# Shaping a nanobody against a GNAT acetyltransferase

The starting design is a nanobody (VHH) lying across a helical face of its target, a GNAT family N-acetyltransferase from Bacteroidales. All structures and binding outcomes here are predictions, with no measured affinities behind them.

Target sequence: MIRDLQEKDIPRILDIWLDSNLEAHHFISDGFWFKNLPFVETTLPQSEVYVCLFHDSIVGFIGLSDDFIEGLFVASEYRSQGIGKQLLDYVKQEHHTLKLNVYIKNMRAVDFYKRNGFHINTNFIDEQTGENNHEMIWSKRQVL

Starting nanobody: EVQLVESGGGLVQAGGSLRLSCVASGITDPYEVTAWYRQPPGNERDWVATIWEDVPFYADSVKGRFTVSRDNAKNTLYLQMNSLEPEDTATYYCWDHKDSIWGQGTLVTVSS

This is the structural model for those sequences.
Amino acid sequence: MIRDLQEKDIPRILDIWLDSNLEAHHFISDGFWFKNLPFVETTLPQSEVYVCLFHDSIVGFIGLSDDFIEGLFVASEYRSQGIGKQLLDYVKQEHHTLKLNVYIKNMRAVDFYKRNGFHINTNFIDEQTGENNHEMIWSKRQVL
Amino acid sequence: EVQLVESGGGLVQAGGSLRLSCVASGITDPYEVTAWYRQPPGNERDWVATIWEDVPFYADSVKGRFTVSRDNAKNTLYLQMNSLEPEDTATYYCWDHKDSIWGQGTLVTVSS
Repeated sequence: MIRDLQEKDIPRILDIWLDSNLEAHHFISDGFWFKNLPFVETTLPQSEVYVCLFHDSIVGFIGLSDDFIEGLFVASEYRSQGIGKQLLDYVKQEHHTLKLNVYIKNMRAVDFYKRNGFHINTNFIDEQTGENNHEMIWSKRQVL
Repeated sequence: EVQLVESGGGLVQAGGSLRLSCVASGITDPYEVTAWYRQPPGNERDWVATIWEDVPFYADSVKGRFTVSRDNAKNTLYLQMNSLEPEDTATYYCWDHKDSIWGQGTLVTVSS
């Protein structure tokens, strides 16, 4: 089940956010994620955020600002069960275009977005980490 | 209502040691305090150390000198600070992401 973020969800969401980033981004100092954690806590309630539940537990979430995906995260024990795709398909219903940034070294995430209809639009260097990124774009197909 | 109270700050000469404590009080449920941050005079708050899933993590500037630990029975987080340097001068805060709260801070001043 997918629903809007509630204030009570924030501690679990931060756990998923931190675990996911530490695991997926070994090429970035752990300190980067710990330094940003309090900022993420204060900004999440102000964003468009959806959570995915399984047996009444939050197992993943997606956060957006307008058409930009700020992040898509799935708890490690629930990966490869289609939860990332479910969250992505949920937000595709109400958006004509979606954009995101992904670190090029996060090959699993790059492959995930390609399989889900995103294309690489441009590359750039993330100023905060010095790491190379793809900007990726998805556009809704017109139904005739 | 959950409250975090830091203590153990003070004035110390370079090369000295201090041990900070953060005591959590308030609600009857178990409470988890995980992290230390610090705010040097005139600067933004920066990360120091975290216990995450029972694993300690440290900022590069404090590795080998600081040790974070916790006593869950006392709901207390500790920061043992050894080989203190003038750049360690800051107000030290503990933080709990579950309740989104900060302590009031304890001032550490390291003189040269």

Numbering runs sequentially along each chain, without an antibody scheme. The nanobody's framework residues Tyr37, Trp47 and Trp102 cover the target's Gly31, Phe34, Lys35 and Pro38, while its Asp46 pairs with that lysine. The CDR2 loop reaches from target Asp15 to Phe34, and CDR3 from Pro11 to Glu41.

Each round changes the template, the best nanobody so far.

## Round 1

What does Glu53Lys do in CDR2? It is predicted to improve binding. Glu53 sits near the target's Asp19, negative against negative, whereas lysine forms a salt bridge with it. Turning repulsion into attraction is the likely benefit, and Lys53 enters the template.

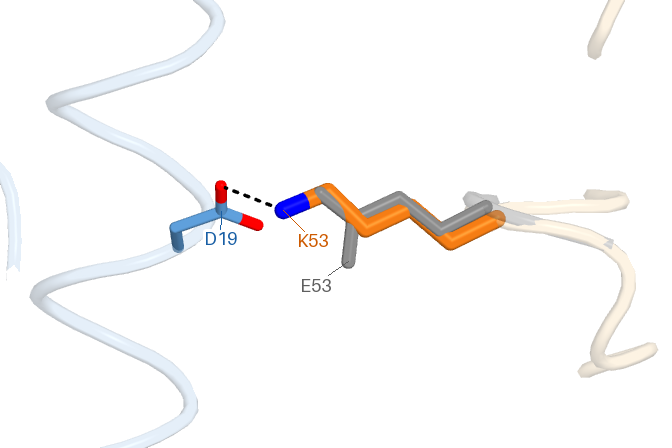
Glu53Lys beside target Asp19, with the old side chain gray, the new one orange and target residues blue. Dashes in these pictures mark polar contacts in a single prediction; the description keeps to bonds found in a majority of the models.

## Round 2

How do Thr50Gly and Phe57Leu fare together in CDR2? They are predicted to destabilize the complex. Glycine has no side chain to replace threonine's contact with target Phe34, and leucine keeps Phe34 but loses target Asp30. Either loss could matter. The template stays.

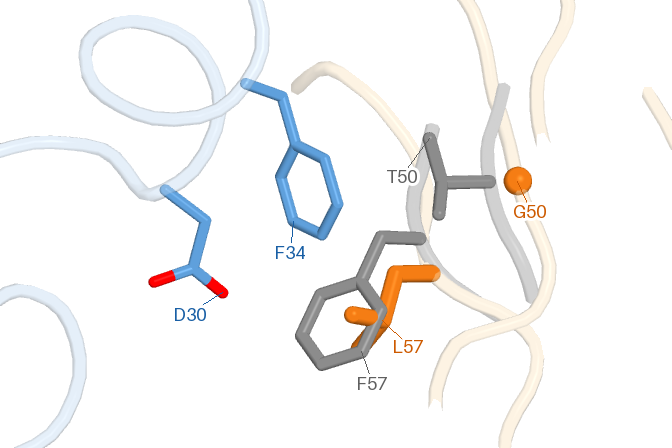
Thr50Gly and Phe57Leu with target Asp30 and Phe34.

## Round 3

What about Thr50Lys, Lys53Arg and Phe57Ile? This variant is expected to be a much weaker binder and is set aside. No reliable pose emerges, so contacts cannot explain the result. A charge at position 50 may sit poorly against target Phe34.

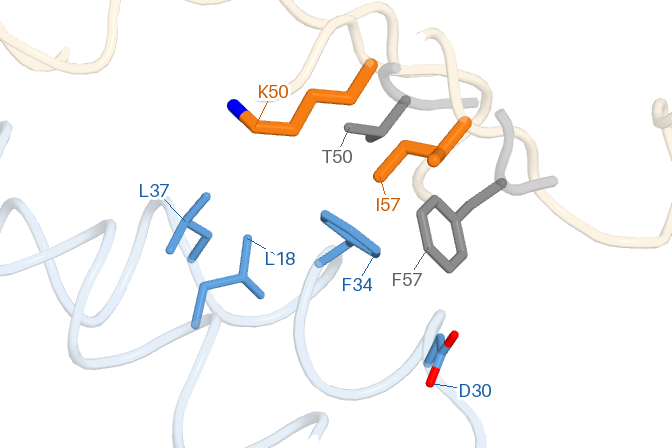
Phe57Ile and Thr50Lys with target Leu18, Asp30, Phe34 and Leu37.

## Round 4

Where do Val33Leu, Phe57Tyr and Ser100Arg lead? The trio is predicted to stabilize the complex. In CDR3, Ser100 hydrogen-bonds to target Glu41; the longer, positive arginine forms salt bridges with both Glu7 and Glu41 and lies against Ile10. Tyr57 keeps the old ring's contacts, and Leu33 in CDR1 makes no lasting ones. Arginine is a plausible contributor, though not tested alone. All three join the template.

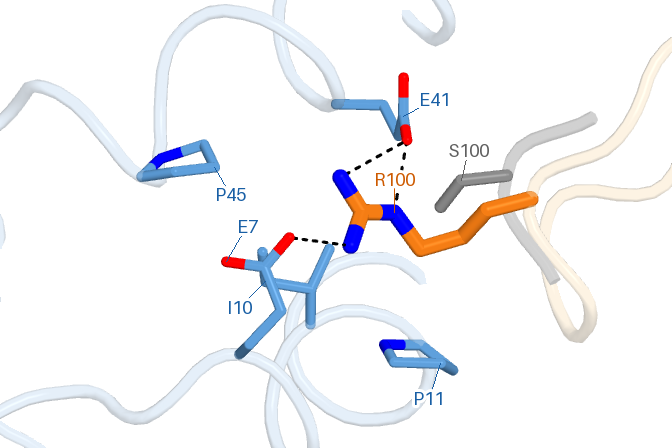
Ser100Arg among target Glu7, Ile10 and Glu41.

## Round 5

What follows from Thr50Tyr, Trp52Tyr and His97Asn? They are predicted to impair binding severely. Tyr50 adds contact with target Leu37. Tyr52 trades tryptophan's hydrogen bond to Asp19 for one to the Asp15 backbone. In CDR3, Asn97 only grazes the target, losing histidine's contact with Leu14 and bond to Asp15. That loss, or crowding at position 50, may be responsible. The template is unchanged.

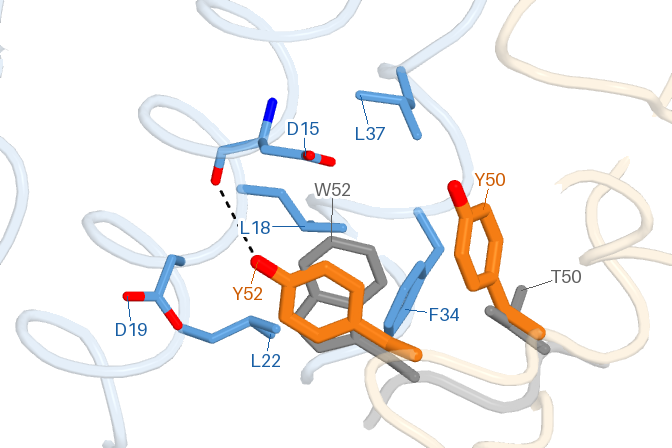
Trp52Tyr and Thr50Tyr near target Asp15, Asp19, Phe34 and Leu37.

## Round 6

How does the nanobody take Glu32Pro with Tyr57Leu? A weaker binder is expected, so neither is kept. Position 32 in CDR1 has no stable contact either way, while Leu57 again misses target Asp30. The nanobody's Glu44 gains a salt bridge to target Lys35, but positions 52, 95 and 97 each lose some packing. The missing ring could matter, as could proline's restriction of the loop.

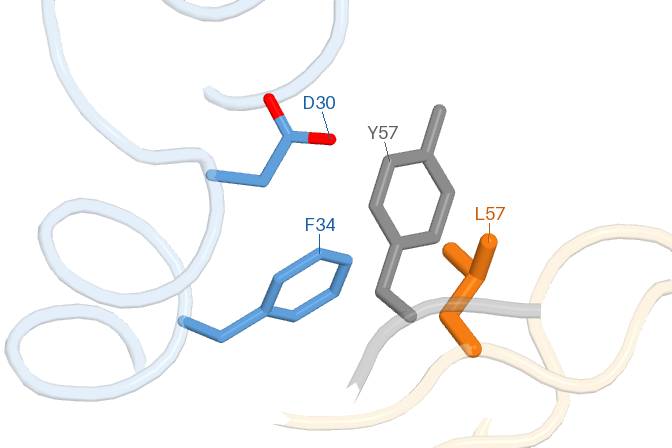
Tyr57Leu beside target Asp30 and Phe34.

## Round 7

What happens with Glu32Thr, Trp95Ser and Arg100Gly? The complex is predicted to be greatly destabilized. Trp95 in CDR3 spreads over target Leu37, Pro38 and Glu41, none of which serine holds. Glycine gives up both of arginine's salt bridges, and position 32 remains out of contact. Stripping two large side chains from CDR3 probably explains the drop, and the template stands.

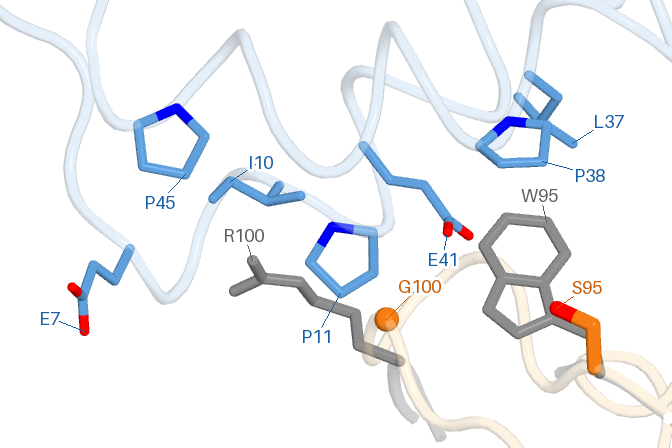
Arg100Gly and Trp95Ser facing target Glu7, Leu37, Pro38 and Glu41.

## Round 8

And Leu33Glu, Thr50Tyr and Tyr57Asp? These are predicted to impair binding sharply and are discarded. Without a dependable pose, any reason is conjecture, but aspartate would bring a negative charge to where a ring rests on target Asp30.

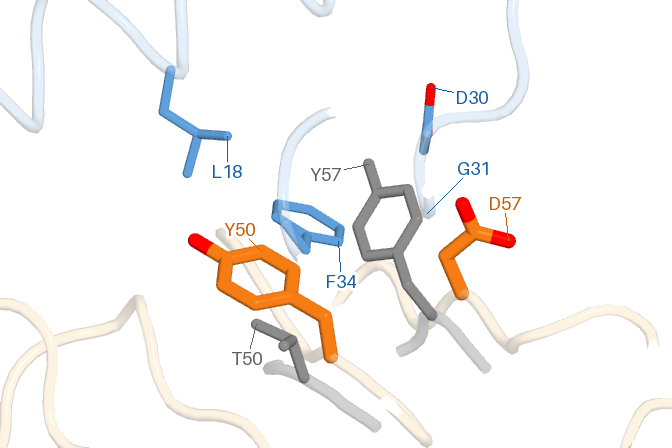
Tyr57Asp and Thr50Tyr with target Asp30 and Phe34.

## Round 9

What does Trp95Glu do alone? It is expected to make a far weaker binder. The broad ring covering target Leu37 and Pro38 gives way to a carboxylate near Glu41, so lost packing is probably compounded by repulsion. The nanobody's Arg100 also loses its bridge to target Glu7. Trp95 stays.

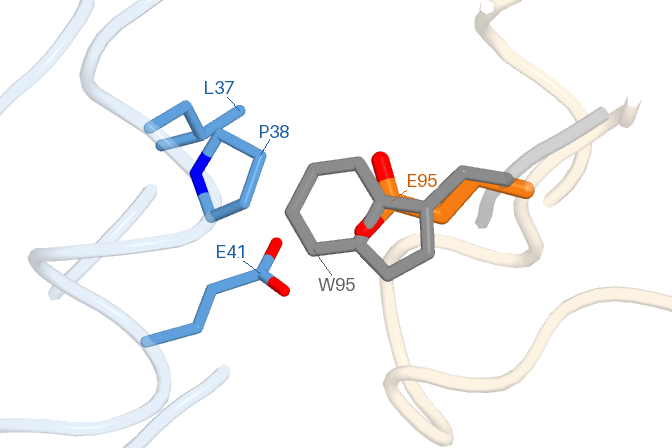
Trp95Glu opposite target Leu37, Pro38 and Glu41.

## Round 10

How do Trp52Tyr and His97Met work as a pair? They are predicted to improve binding, and both enter the template. Tyr52 lets go of target Asp19 but hydrogen-bonds to Asp15, including its backbone, and packs against Leu18, Leu22 and Phe34. Met97 gives up histidine's hydrogen bond, yet its flexible, nonpolar chain touches target Leu14, Asp15 and Leu37. The nanobody's Lys53 now also bridges to Asp15, and its Leu33 reaches Leu37.

Tyr52 was present in round 5 too, which suggests that the accompanying changes caused that setback.

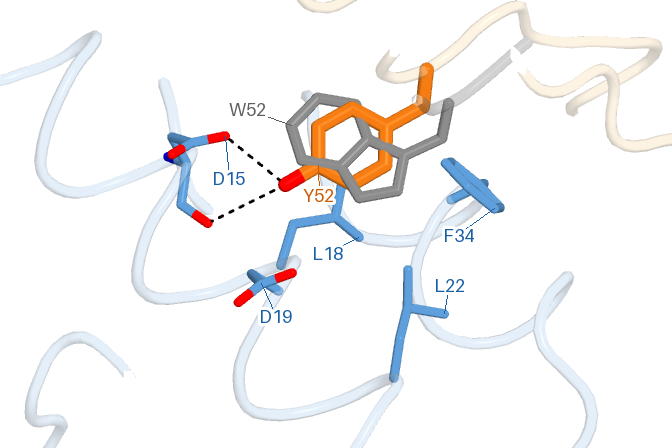
Trp52Tyr among target Asp15, Leu18, Leu22 and Phe34.

## Round 11

What comes of Pro30Asn and Met97Leu? Predicted binding is essentially unchanged, so the template remains. Position 30 in CDR1 stays clear of the target. Leu97 retains target Leu14 and Asp15 without reaching Leu37, suggesting that either nonpolar side chain can serve.

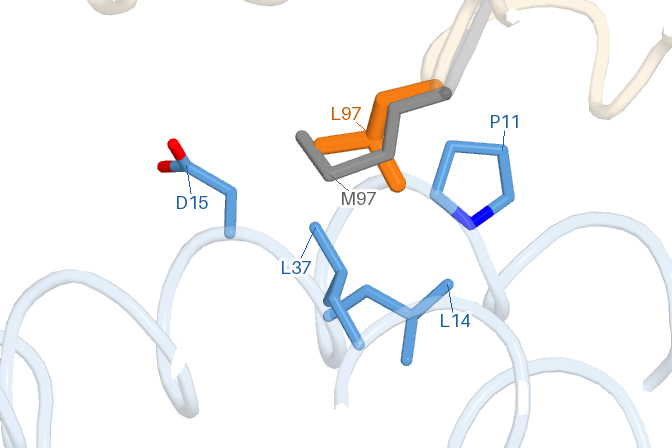
Met97Leu near target Leu14, Asp15 and Leu37.

## Round 12

What is the effect of Glu32Asp, Lys98Ser and Arg100Glu? They are predicted to destabilize the complex and are dropped. Asp32 escapes the like-charge proximity to target Asp15 that Glu32 has in this template, and position 98 only brushes Pro11 either way. Glu100 still touches target Ile10 but replaces two salt bridges with a negative charge beside Glu41, the likeliest cost.

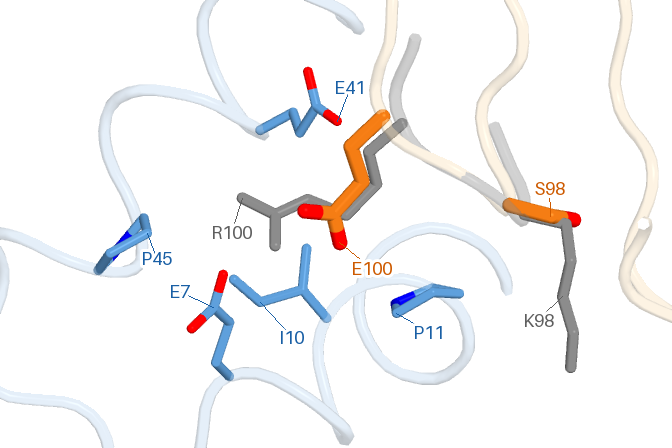
Arg100Glu and Lys98Ser near target Glu7, Pro11 and Glu41.

## Round 13

How do Thr50Trp, Tyr57Val and Trp95Tyr compare with the template? The result is expected to be a weaker binder and is not kept. Trp50 adds target Leu37, and Tyr95 preserves packing on Leu37 and Pro38 while hydrogen-bonding to Glu41. However, Val57 loses target Asp30, and the nanobody's Leu33 and Tyr52 lose Leu37 and the Asp15 backbone, respectively. Bulk at position 50 may be displacing its neighbors.

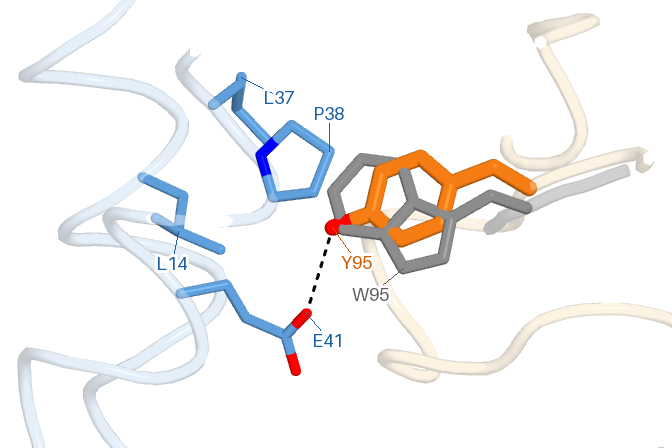
Trp95Tyr against target Leu37, Pro38 and Glu41.

## Round 14

What do Glu32Arg, Tyr57Pro and Trp95Glu bring? They are predicted to impair binding heavily, leaving the template in place. The pose is too uncertain to interpret, although Glu95 was already costly by itself in round 9.

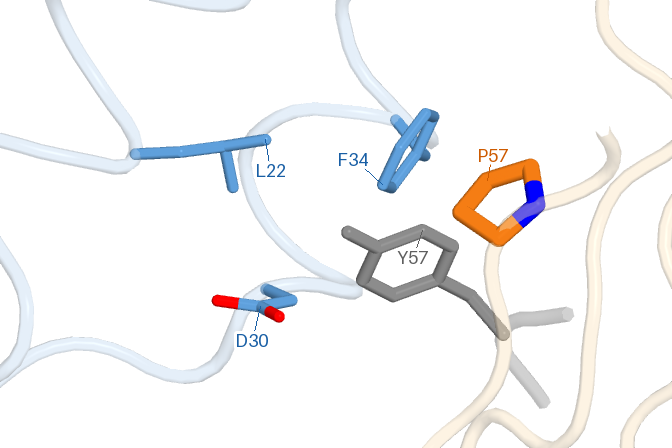
Tyr57Pro with target Leu22, Asp30 and Phe34.

## Round 15

What about Thr50Tyr, Tyr57Arg and Trp95His? Together they are predicted to destabilize the complex markedly and are rejected. Arg57 gains a salt bridge to target Asp30, and Tyr50 adds Leu18 and Leu37. But His95 only hydrogen-bonds to target Glu41, abandoning Leu37 and Pro38, and both Tyr52 and Lys53 lose bonds to target Asp15. The new contacts apparently cannot repay those losses.

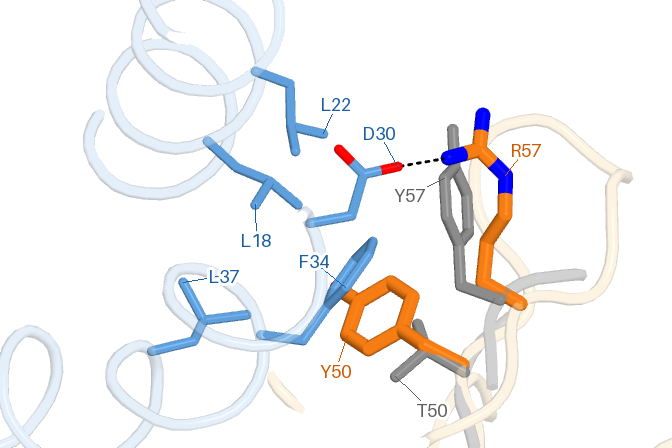
Tyr57Arg and Thr50Tyr near target Leu18, Asp30, Phe34 and Leu37.

## Round 16

How do Lys53Leu and Arg100Lys play out? A much weaker binder is expected. Uncharged Leu53 loses the salt bridges to target Asp15 and Asp19. Lys100 stays positive but bridges only to target Glu7, whereas arginine's broader head also engages Glu41. Fewer charge pairs at both sites probably account for the decline, and the template holds.

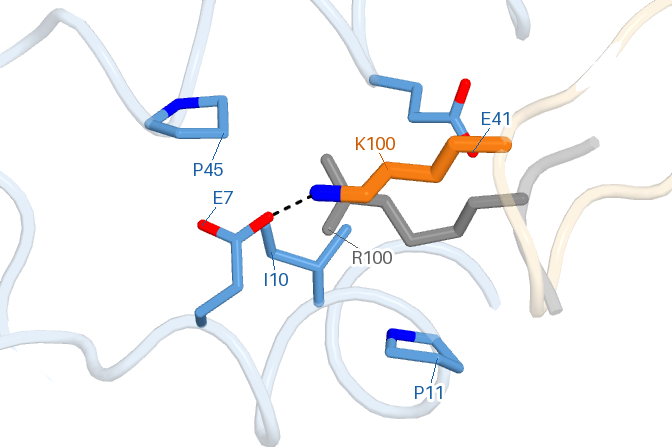
Arg100Lys between target Glu7 and Glu41.

## Round 17

What results from Thr50Val, Tyr52His and Arg100Phe? Binding is predicted to be strongly impaired, so none carries forward. Val50 keeps target Phe34. His52 bonds to target Asp19 but loses Asp15, Leu22 and Phe34. Phe100 adds target Leu14 yet cannot form salt bridges. Extra nonpolar contact seems insufficient to offset what positions 52 and 100 surrender.

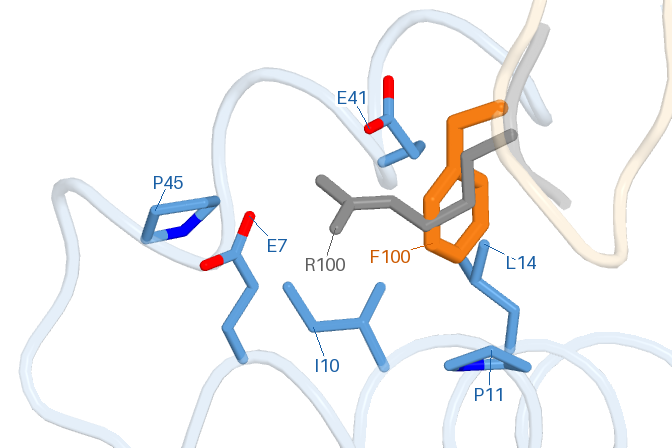
Arg100Phe among target Glu7, Ile10, Leu14 and Glu41.

## Round 18

What do Glu32Ile and Thr34Lys do in CDR1? Binding is predicted to stay about level, and the template is retained. Ile32 removes the negative charge near target Asp15, while the nanobody's Tyr52 slips off target Phe34. Neither new side chain makes lasting contact, so the effects may be small or may cancel.

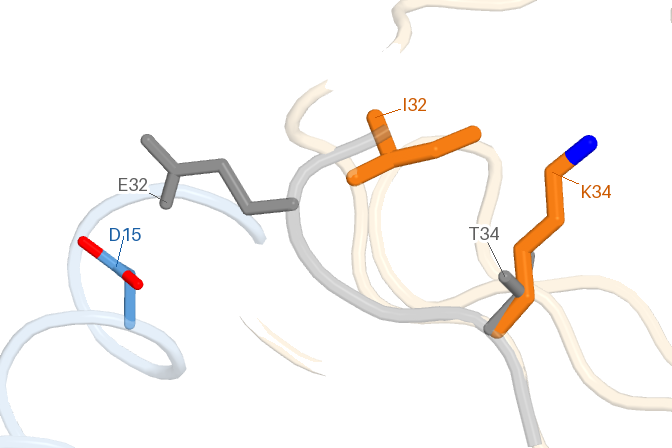
Glu32Ile and Thr34Lys with target Asp15.

## What this target wants

The best design is the template from round 10, carrying Val33Leu, Trp52Tyr, Glu53Lys, Phe57Tyr, His97Met and Ser100Arg. It has a confidently modelled interface and is expected to be a much stronger binder than the starting nanobody.

Final nanobody: EVQLVESGGGLVQAGGSLRLSCVASGITDPYELTAWYRQPPGNERDWVATIYKDVPYYADSVKGRFTVSRDNAKNTLYLQMNSLEPEDTATYYCWDMKDRIWGQGTLVTVSS

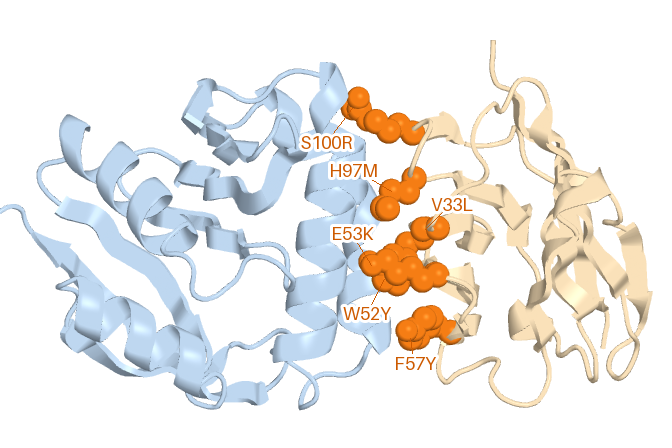
The final complex, with the target pale blue, the nanobody pale orange and side chains that differ from the start as orange spheres.

The predictions favor positive charges facing the target's two acidic patches: Lys53 for Asp15 and Asp19, and Arg100 for Glu7 and Glu41. They also favor broad rings over its nonpolar surface: Trp95 on Leu37 and Pro38, Tyr52 on Leu18, Leu22 and Phe34, and an aromatic residue at 57 spanning Asp30 and Phe34. Position 97 suits methionine or leucine against target Leu14. The framework's Tyr37, Asp46, Trp47 and Trp102 support the interface but are never varied.

Only the changes Glu53Lys and Trp95Glu are tested alone, so the other preferences are less certain. With that caution, the predictions favor keeping the compact Thr50, since every variant replacing it fares worse. They argue against shrinking the rings at 57 and 95, and against acidic side chains at 53, 95 or 100, where the target is already negative.